Designing a minibinder for a DsrE/DsrF-like family protein

The target is a DsrE/DsrF-like family protein from Knoellia sp. DB2414S.

Target sequence: MSTATTRAEDEVGVVIHLDEDTSGKFEAVLRNVGHLLDELDRSPVELVAHGPGVAVMLRSNPHAGTVQDLRDRGLSLVACGNTLARMDIAPQELAPGVSVASSGLGQLVRRQRQGWSYVRP

Starting binder sequence: SMKEQIQAFRQAVKKVKNPDVRALGFFAYDMLMVLNNAASLKELARLEKEGLAAFHKKADELKEKVRGDERAEDELFRVIIEVYRLIENIKKAR

Backbone model:
């Protein structure tokens, strides 16, 4: 007996939590995202930036070129809206394609409730 | 002008309460002035790489020192993002 796959089950992926802004952390996380995109060919990969981690999603960040390359390879980018508001960061300062969740922690919870794997590298 | 933007950053750094974050801000001011006066695009790229490496090392060390001090953490984050903004503007002005 076969059953139809529900739409929610078709989009289970990996949500990556970035909440630190050290230069080595950005480099390591972005490298690991690249490896995940290669290894998990069909699974969604979403990077959620919270607190200081939001800096990686600024178009002015030194890693913006790498972030754009990863986005072109399918990476989804989500910034914590509460962090943007607290730090007076305008939406125009975000890299292309960054979406905004009301809170980064809320987005992480939502993805885990949808069955996504949670990774904090 | 870029010199005016960098001087405005210096004035904002003077108002930073945490003395270590303020010192990092003044280091960043000196770096930004050097970048703004680079003689060529090639020299600018080299100076940016070297300057940001030093800046990030200092900023990373300071993050541990200010951990748990919300005001100092916010001050540090603001310094870092303003440095990124100003470097981008320096490069655009070329």
């Amino acid at each position: 007996m076969s059953t139809a796959t529900t739409r929610a089950e078709d989009e289970v992926g990996v949500v990556i939590h970035l909440d630190e802004d050290t230069s080595g952390k950005f480099e390591a996380v972005l490298r690991n995202v690249g490896h995940l995109l290669d290894e998990l060919d069909r699974s969604p990969v979403e990077l959620v930036a919270h607190g200081p981690g939001v800096a990686v999603m600024l178009r002015s960040n030194p890693h913006a070129g790498t972030v754009q390359d990863l986005r072109d390879r399918g990476l989804s980018l989500v910034a914590c809206g509460n962090t943007l508001a607290r730090m007076d960061i305008a939406p125009q300062e975000l890299a292309p394609g960054v979406s905004v969740a009301s809170s980064g922690l809320g987005q992480l919870v939502r993805r885990q409730r949808q069955g996504w794997s949670y990774v904090r590298p | 002008s870029m010199k005016e933007q960098i001087q405005a950053f210096r004035q904002a750094v003077k108002k930073v309460k945490n003395p270590d974050v303020r010192a990092l801000g003044f280091f960043a001011y000196d770096m930004l002035m050097v970048l703004n006066n680079a003689a060529s695009l090639k020299e600018l790229a080299r100076l940016e790489k070297e300057g940001l490496a030093a800046f990030h090392k200092k900023a990373d060390e300071l993050k541990e020192k200010v951990r748990g001090d919300e005001r100092a953490e916010d001050e540090l984050f603001r310094v870092i993002i303003e440095v990124y903004r100003l470097i981008e503007n320096i490069k655009k002005a070329r």

Every structure and every verdict on binding here comes from computation, not from experiment.

Problem: How does the starting binder fare with p.Asp60Ile in helix 3 and p.Phe77Gln in helix 4?

Solution: Predicted affinity is far lower, so the starting design stays. Originally, binder Asp60 rests against target Thr22, and Phe77 against target Pro52 and Met87. The mutant cannot be placed reliably on the target, so neither mutation can be singled out.

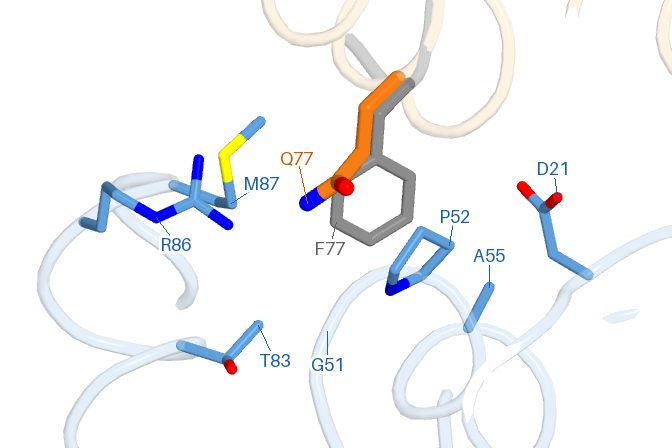
Binder p.Phe77Gln, overlaid on the earlier pose near target Gly51, Pro52 and Met87, with the old side chain gray, the new one orange and target residues blue. Here and below, any dashes link polar atoms that lie close in one sampled model; the text follows the consensus of the predictions, so the two can differ.

Problem: What follows from p.Phe77Asp and p.Ile81Trp, both in helix 4?

Solution: This mutant is expected to be a much weaker binder and is dropped. Its position on the target is uncertain. Binder Phe77 and Ile81 normally cover a nonpolar patch of target Pro52, Leu58, Met87 and Ile89, where a charge or a bulky ring may fit poorly.

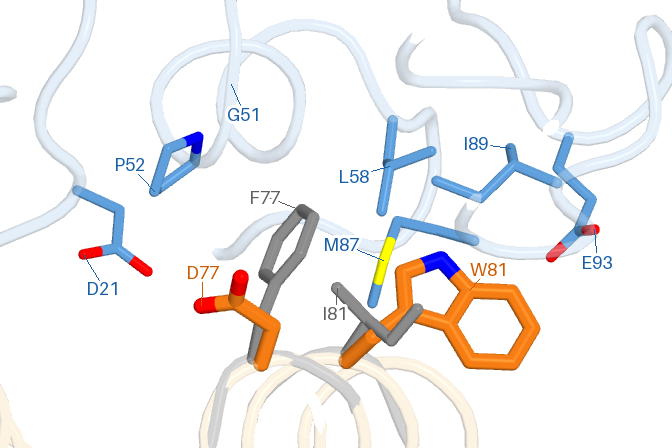
Binder p.Phe77Asp and p.Ile81Trp, overlaid on the earlier pose near target Pro52, Leu58, Met87 and Ile89.

Problem: What do p.Lys58Tyr in helix 3 and p.Ile80Lys in helix 4 do?

Solution: They are predicted to strengthen binding, and both carry forward. Binder Ile80 only grazes target Asp21, whereas lysine forms a salt bridge with it and a hydrogen bond to its backbone. Binder Phe77 also gains contact with target Ile89. Neither residue at binder position 58 touches the target consistently, so the new charge pair is the likelier cause.

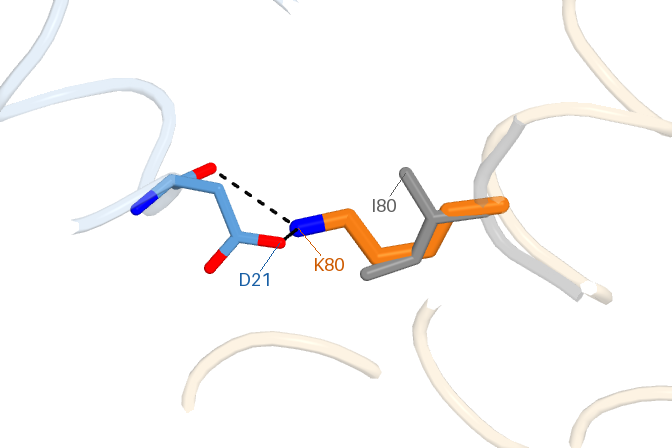
Binder p.Ile80Lys beside target Asp21.

Problem: How does the best design so far respond to p.Phe77Gln with p.Glu88Tyr, both in helix 4?

Solution: Predicted affinity is higher, and both mutations are kept. Binder Gln77 gives up phenylalanine's packing against target Pro52, Val54, Ala55 and Ile89, but retains Met87 and hydrogen-bonds to the Gly51 backbone. Binder Tyr88 lies against target Arg59 as well as Ser60, which glutamate already touched, and binder Ile81 gains target Met87. Either mutation may contribute. Glutamine's earlier poor showing evidently depends on its partner mutation or the surrounding sequence.

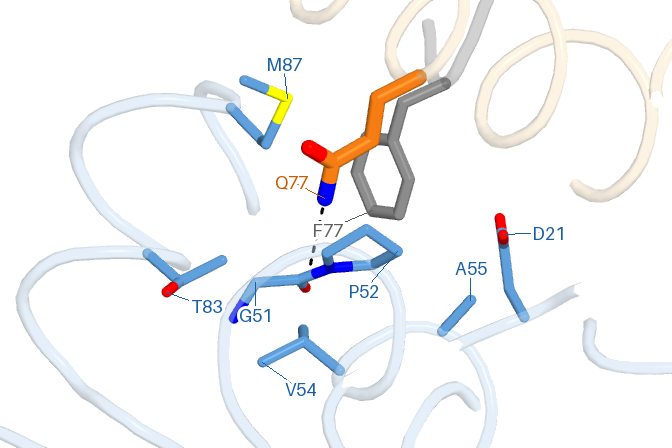
Binder p.Phe77Gln among target Gly51, Pro52, Val54, Ala55 and Met87.

Problem: What happens with p.His56Pro in helix 3 and p.Lys80His in helix 4?

Solution: The mutant is predicted to bind worse and is set aside. Histidine, shorter and mostly neutral, loses binder Lys80's salt bridge to target Asp21. Binder position 56 skims target Ser23 either way, but proline may distort its helix. Packing against target Leu58 and Pro62 also suffers.

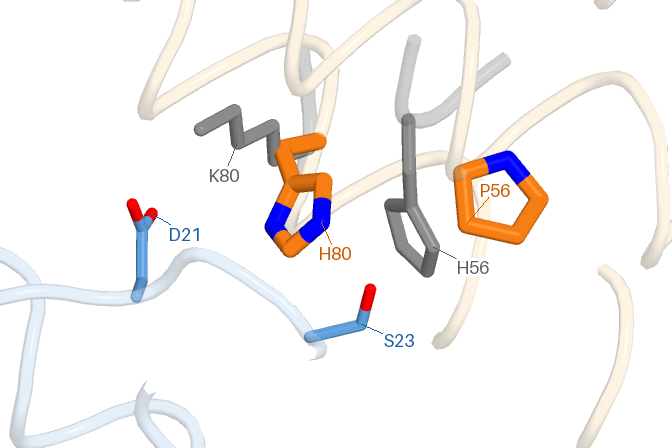
Binder p.His56Pro and p.Lys80His with target Asp21 and Ser23.

Problem: What is the effect of p.Lys57His in helix 3 with p.Ile81Met in helix 4?

Solution: The pair is predicted to weaken binding and is not kept. Binder position 57 stays at the fringe, by target Ser23. Binder Met81 retains target Met87 but trades Leu58 for Ile89, while binder Arg85 loses its hydrogen bond to the target Asp88 backbone. Branched isoleucine may seat this helix better than flexible methionine.

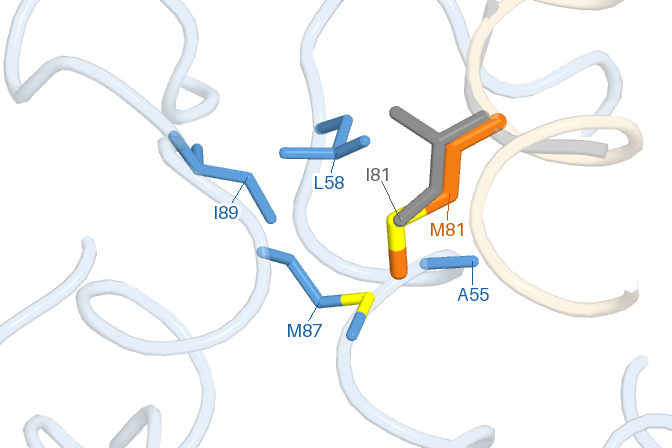
Binder p.Ile81Met near target Leu58, Met87 and Ile89.

Problem: How do p.His56Asn and p.Lys57Asn, neighbors in helix 3, affect the design?

Solution: Predicted affinity is essentially unchanged, and the best design so far stands. Both binder positions merely brush target Ser23, before and after, which suggests they contribute little. Some packing against target Leu58, Ser60 and Pro62 disappears without evident cost.

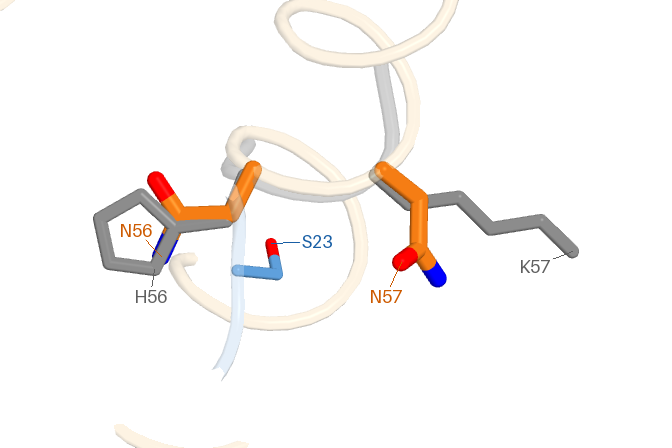
Binder p.His56Asn and p.Lys57Asn beside target Ser23.

Problem: What comes of p.Asp74Glu and p.Gln77Met in helix 4?

Solution: The mutant is expected to bind about as well and is not adopted. Binder Glu74 still touches target Met87 but lacks aspartate's salt bridge to Arg86. Binder Met77 exchanges the hydrogen bond to target Gly51 for packing against Gly51 and Pro52, keeping Met87. The added packing may offset the lost polar contacts.

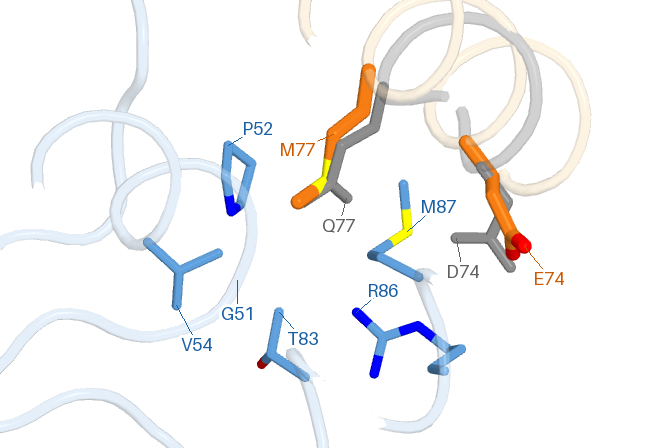
Binder p.Asp74Glu and p.Gln77Met near target Gly51, Pro52, Arg86 and Met87.

Problem: What if p.Gln77Phe and p.Lys80Ile restore these helix 4 positions to their starting residues?

Solution: The mutant is inferior by the computed score, so Gln77 and Lys80 stay. Binder Phe77 packs against target Gly51, Pro52, Thr83 and Met87, but cannot donate the hydrogen bond. Binder Ile80 loses the salt bridge to target Asp21. Here, broader nonpolar contact apparently cannot replace both polar links.

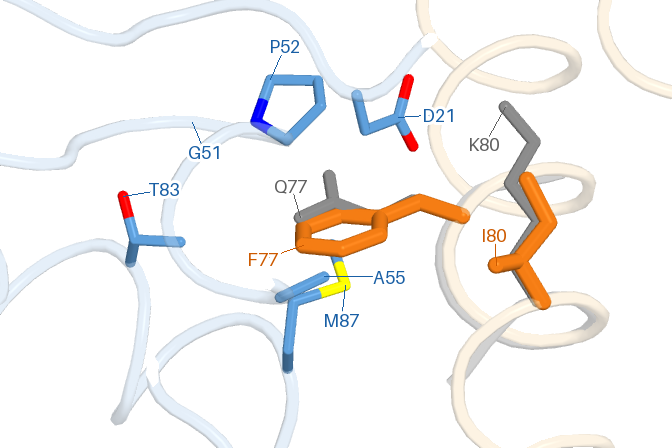
Binder p.Gln77Phe and p.Lys80Ile with target Asp21, Gly51, Pro52, Thr83 and Met87.

Problem: How does the design respond to p.Tyr84Trp and p.Arg85Glu in helix 4?

Solution: It is predicted to bind far worse, and the mutant is discarded. No dependable binding arrangement emerges. Binder Tyr84 had rested on target Ser60 and Pro62, while Arg85 bonded to the target Asp88 backbone and paired with Glu93. Glutamate could repel that acidic region, and tryptophan could crowd the loop.

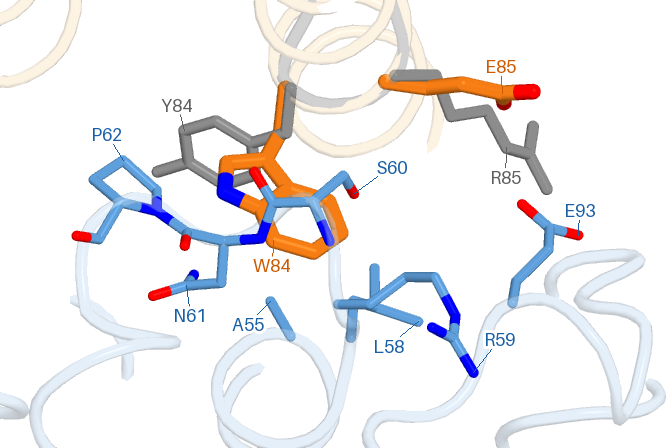
Binder p.Tyr84Trp and p.Arg85Glu, overlaid on the earlier pose near target Ser60, Pro62 and Glu93.

Problem: What do p.Lys17Glu in a binder loop and p.Lys80Arg in helix 4 bring?

Solution: The mutant is expected to be a stronger binder and becomes the best design so far. Binder Arg80 keeps lysine's packing and salt bridge with target Asp21 and adds a backbone hydrogen bond, plausibly helped by its broad guanidinium group. Binder Arg67 gains a salt bridge to target Glu20, and binder Tyr84 reaches target Asn61. Position 17 has no lasting target contact either way, though an indirect effect is possible.

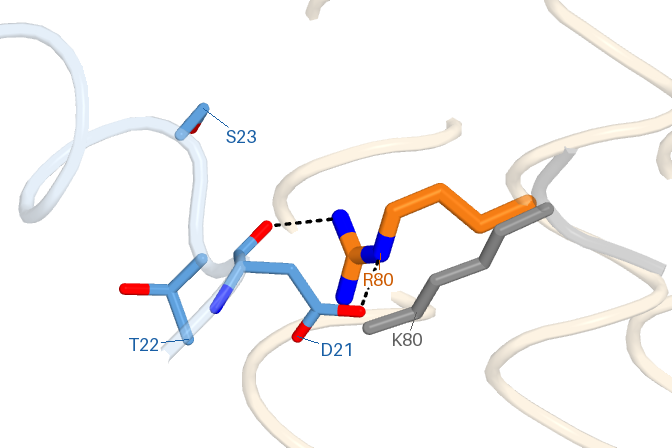
Binder p.Lys80Arg beside target Asp21, Thr22 and Ser23.

Problem: What results from p.Gln77Met with p.Tyr84Phe in helix 4?

Solution: Predicted affinity is lower, so neither is kept. Binder Met77 again swaps the target Gly51 hydrogen bond for packing. Without tyrosine's hydroxyl, binder Phe84 leaves target Ser60 and Asn61 for Ala55, retaining Pro62. Salt bridges to target Glu20 and Asp88 vanish too. The hydroxyl may suit this polar loop, but its effect is not isolated.

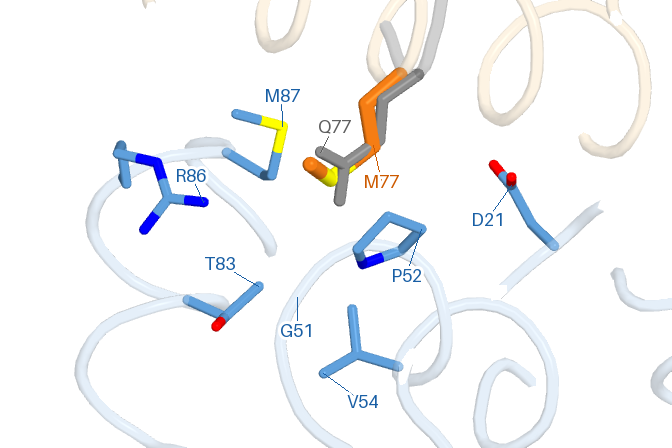
Binder p.Gln77Met near target Gly51, Pro52 and Met87.

Problem: How do p.Arg67Leu in a binder loop and p.Arg85Leu in helix 4 fare?

Solution: Together they are predicted to weaken binding greatly and are rejected. Binder Leu67 loses the salt bridge to target Glu20. Binder Leu85 abandons target Asp88 and Glu93 and only grazes Ser60. Salt bridges from binder Lys63 and Arg78 also go. Removing positive charge probably costs the binder its hold on both acidic regions.

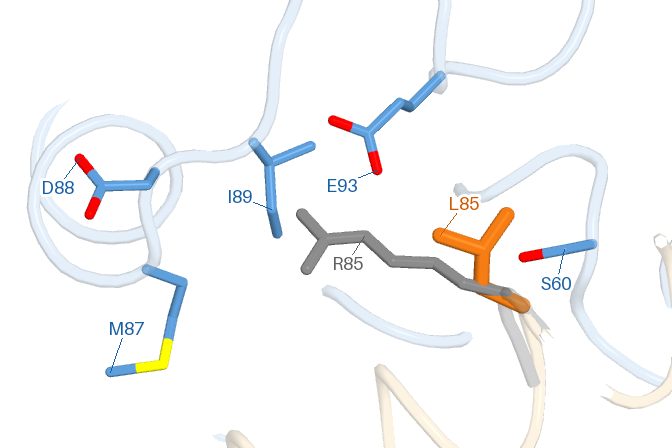
Binder p.Arg85Leu near target Ser60, Asp88 and Glu93.

Problem: What happens when p.Arg67Lys in the loop accompanies p.Gln77Met in helix 4?

Solution: The mutant is expected to be a weaker binder, and the best design so far remains. Despite its charge, binder Lys67 does not hold target Glu20, perhaps for lack of reach. Binder Met77 packs against target Gly51, Pro52 and Met87 without the hydrogen bond, and binder Arg78 loses its salt bridge to target Asp88. Either mutation could be responsible.

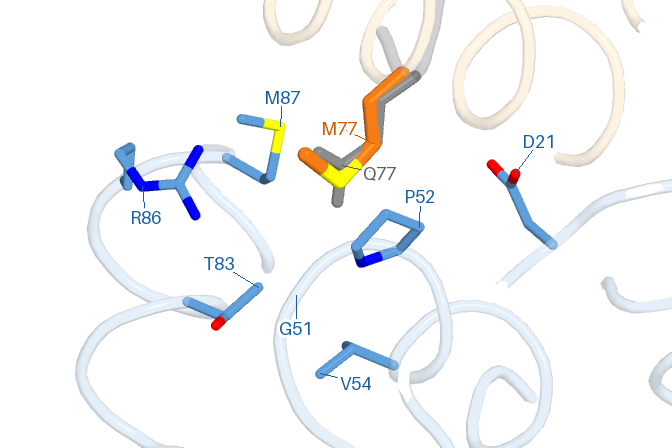
Binder p.Gln77Met beside target Gly51, Pro52 and Met87.

Problem: What is the outcome of p.Gln77Leu and p.Arg80Lys in helix 4?

Solution: This mutant is predicted to bind worse and is not retained. Binder Leu77 touches target Pro52 and Met87 but cannot hydrogen-bond to Gly51. Binder Lys80 preserves both the salt bridge and the backbone bond to target Asp21, yet lacks arginine's packing there. That backbone bond alone therefore seems insufficient to explain any advantage of arginine.

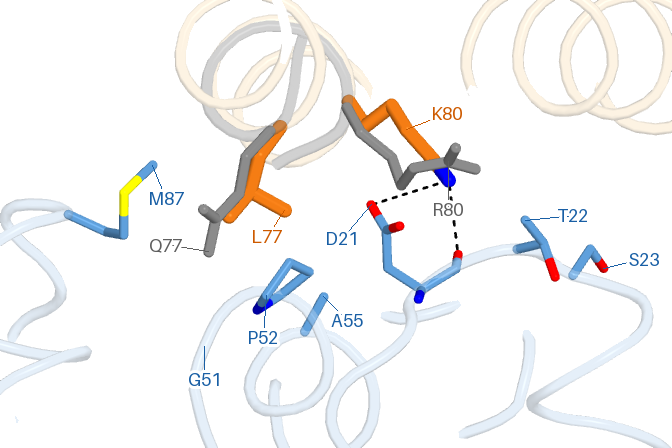
Binder p.Gln77Leu and p.Arg80Lys with target Asp21, Gly51, Pro52 and Met87.

Problem: What do p.Asp74Ser and p.Arg85Gln in helix 4 do?

Solution: Predicted affinity is much lower, and both are discarded. The mutant has no trustworthy placement on the target. Neutral side chains cannot reproduce binder Asp74's salt bridge to target Arg86 or binder Arg85's to target Glu93. Since the Arg86 bridge was lost earlier without evident cost, Arg85 is the stronger suspect.

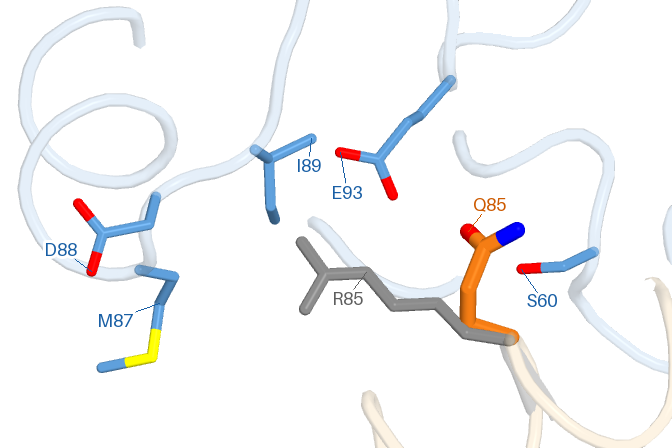
Binder p.Arg85Gln, overlaid on the earlier pose near target Asp88 and Glu93.

Problem: How does the design fare with p.Asp60Ala in helix 3 and p.Arg78Leu in helix 4?

Solution: The mutant is far inferior by the computed score and is dropped. Binder Ala60 loses aspartate's packing against target Thr22 and its hydrogen bond to the Ser23 backbone. Binder Leu78 keeps target Met87 but loses the Arg86 backbone bond and the Asp88 salt bridge. Binder Arg67 also releases target Glu20. Nonpolar replacements seem ill suited to these polar partners.

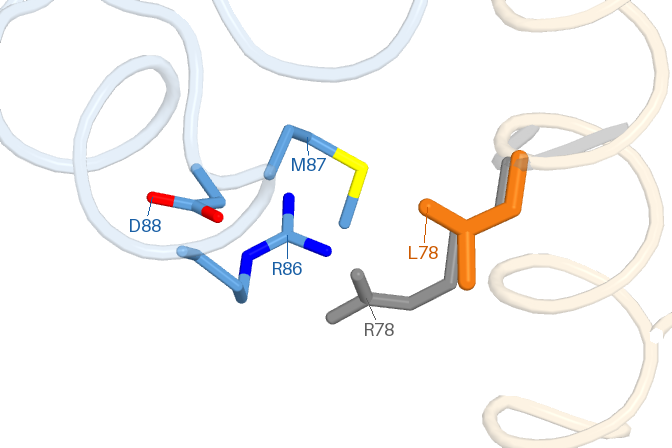
Binder p.Arg78Leu beside target Arg86, Met87 and Asp88.

The best design overall carries p.Lys17Glu, p.Lys58Tyr, p.Phe77Gln, p.Ile80Arg and p.Glu88Tyr relative to the start. It is predicted to bind far better than the starting design, with a confidently modelled interface.

Final binder sequence: SMKEQIQAFRQAVKKVENPDVRALGFFAYDMLMVLNNAASLKELARLEKEGLAAFHKYADELKEKVRGDERAEDELQRVRIEVYRLIYNIKKAR

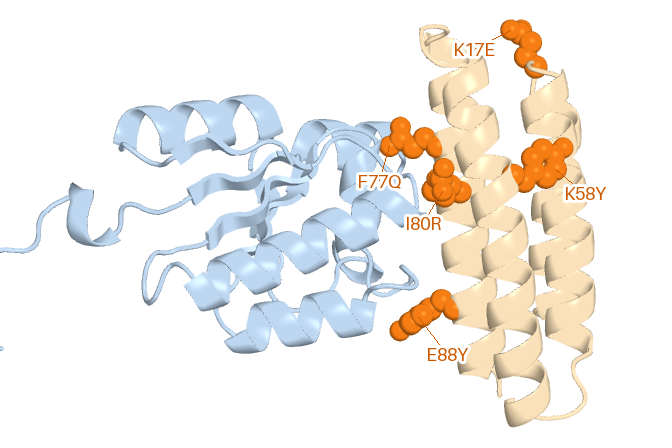
The whole final complex, with the target pale blue, the binder pale orange and side chains that differ from the start as orange spheres.

The predictions favor a binder whose helix 4 carries most of the interface, with long, positive side chains facing the target's acidic residues. Binder Arg80 pairs with target Asp21, Arg78 with target Asp88, and Arg85 with target Glu93. Outside that helix, binder Lys63 and Arg67 engage target Glu20.

Between these charges, the predictions favor glutamine at binder position 77 to hydrogen-bond to the target Gly51 backbone, although methionine ties in one pairing. They favor isoleucine at 81 against target Leu58 and Met87, and tyrosines at 84 and 88 along the target loop from Arg59 to Pro62. Binder Asp60 suits target Thr22 and Ser23, while binder positions 56 and 57 tolerate asparagine.

The changes to avoid, by these predictions, are removing or reversing the positive charges, making position 60 nonpolar, and introducing aspartate at 77, tryptophan at 81 or 84, or proline at 56. Every mutant changes a pair of residues, so each preference for a single position remains an inference.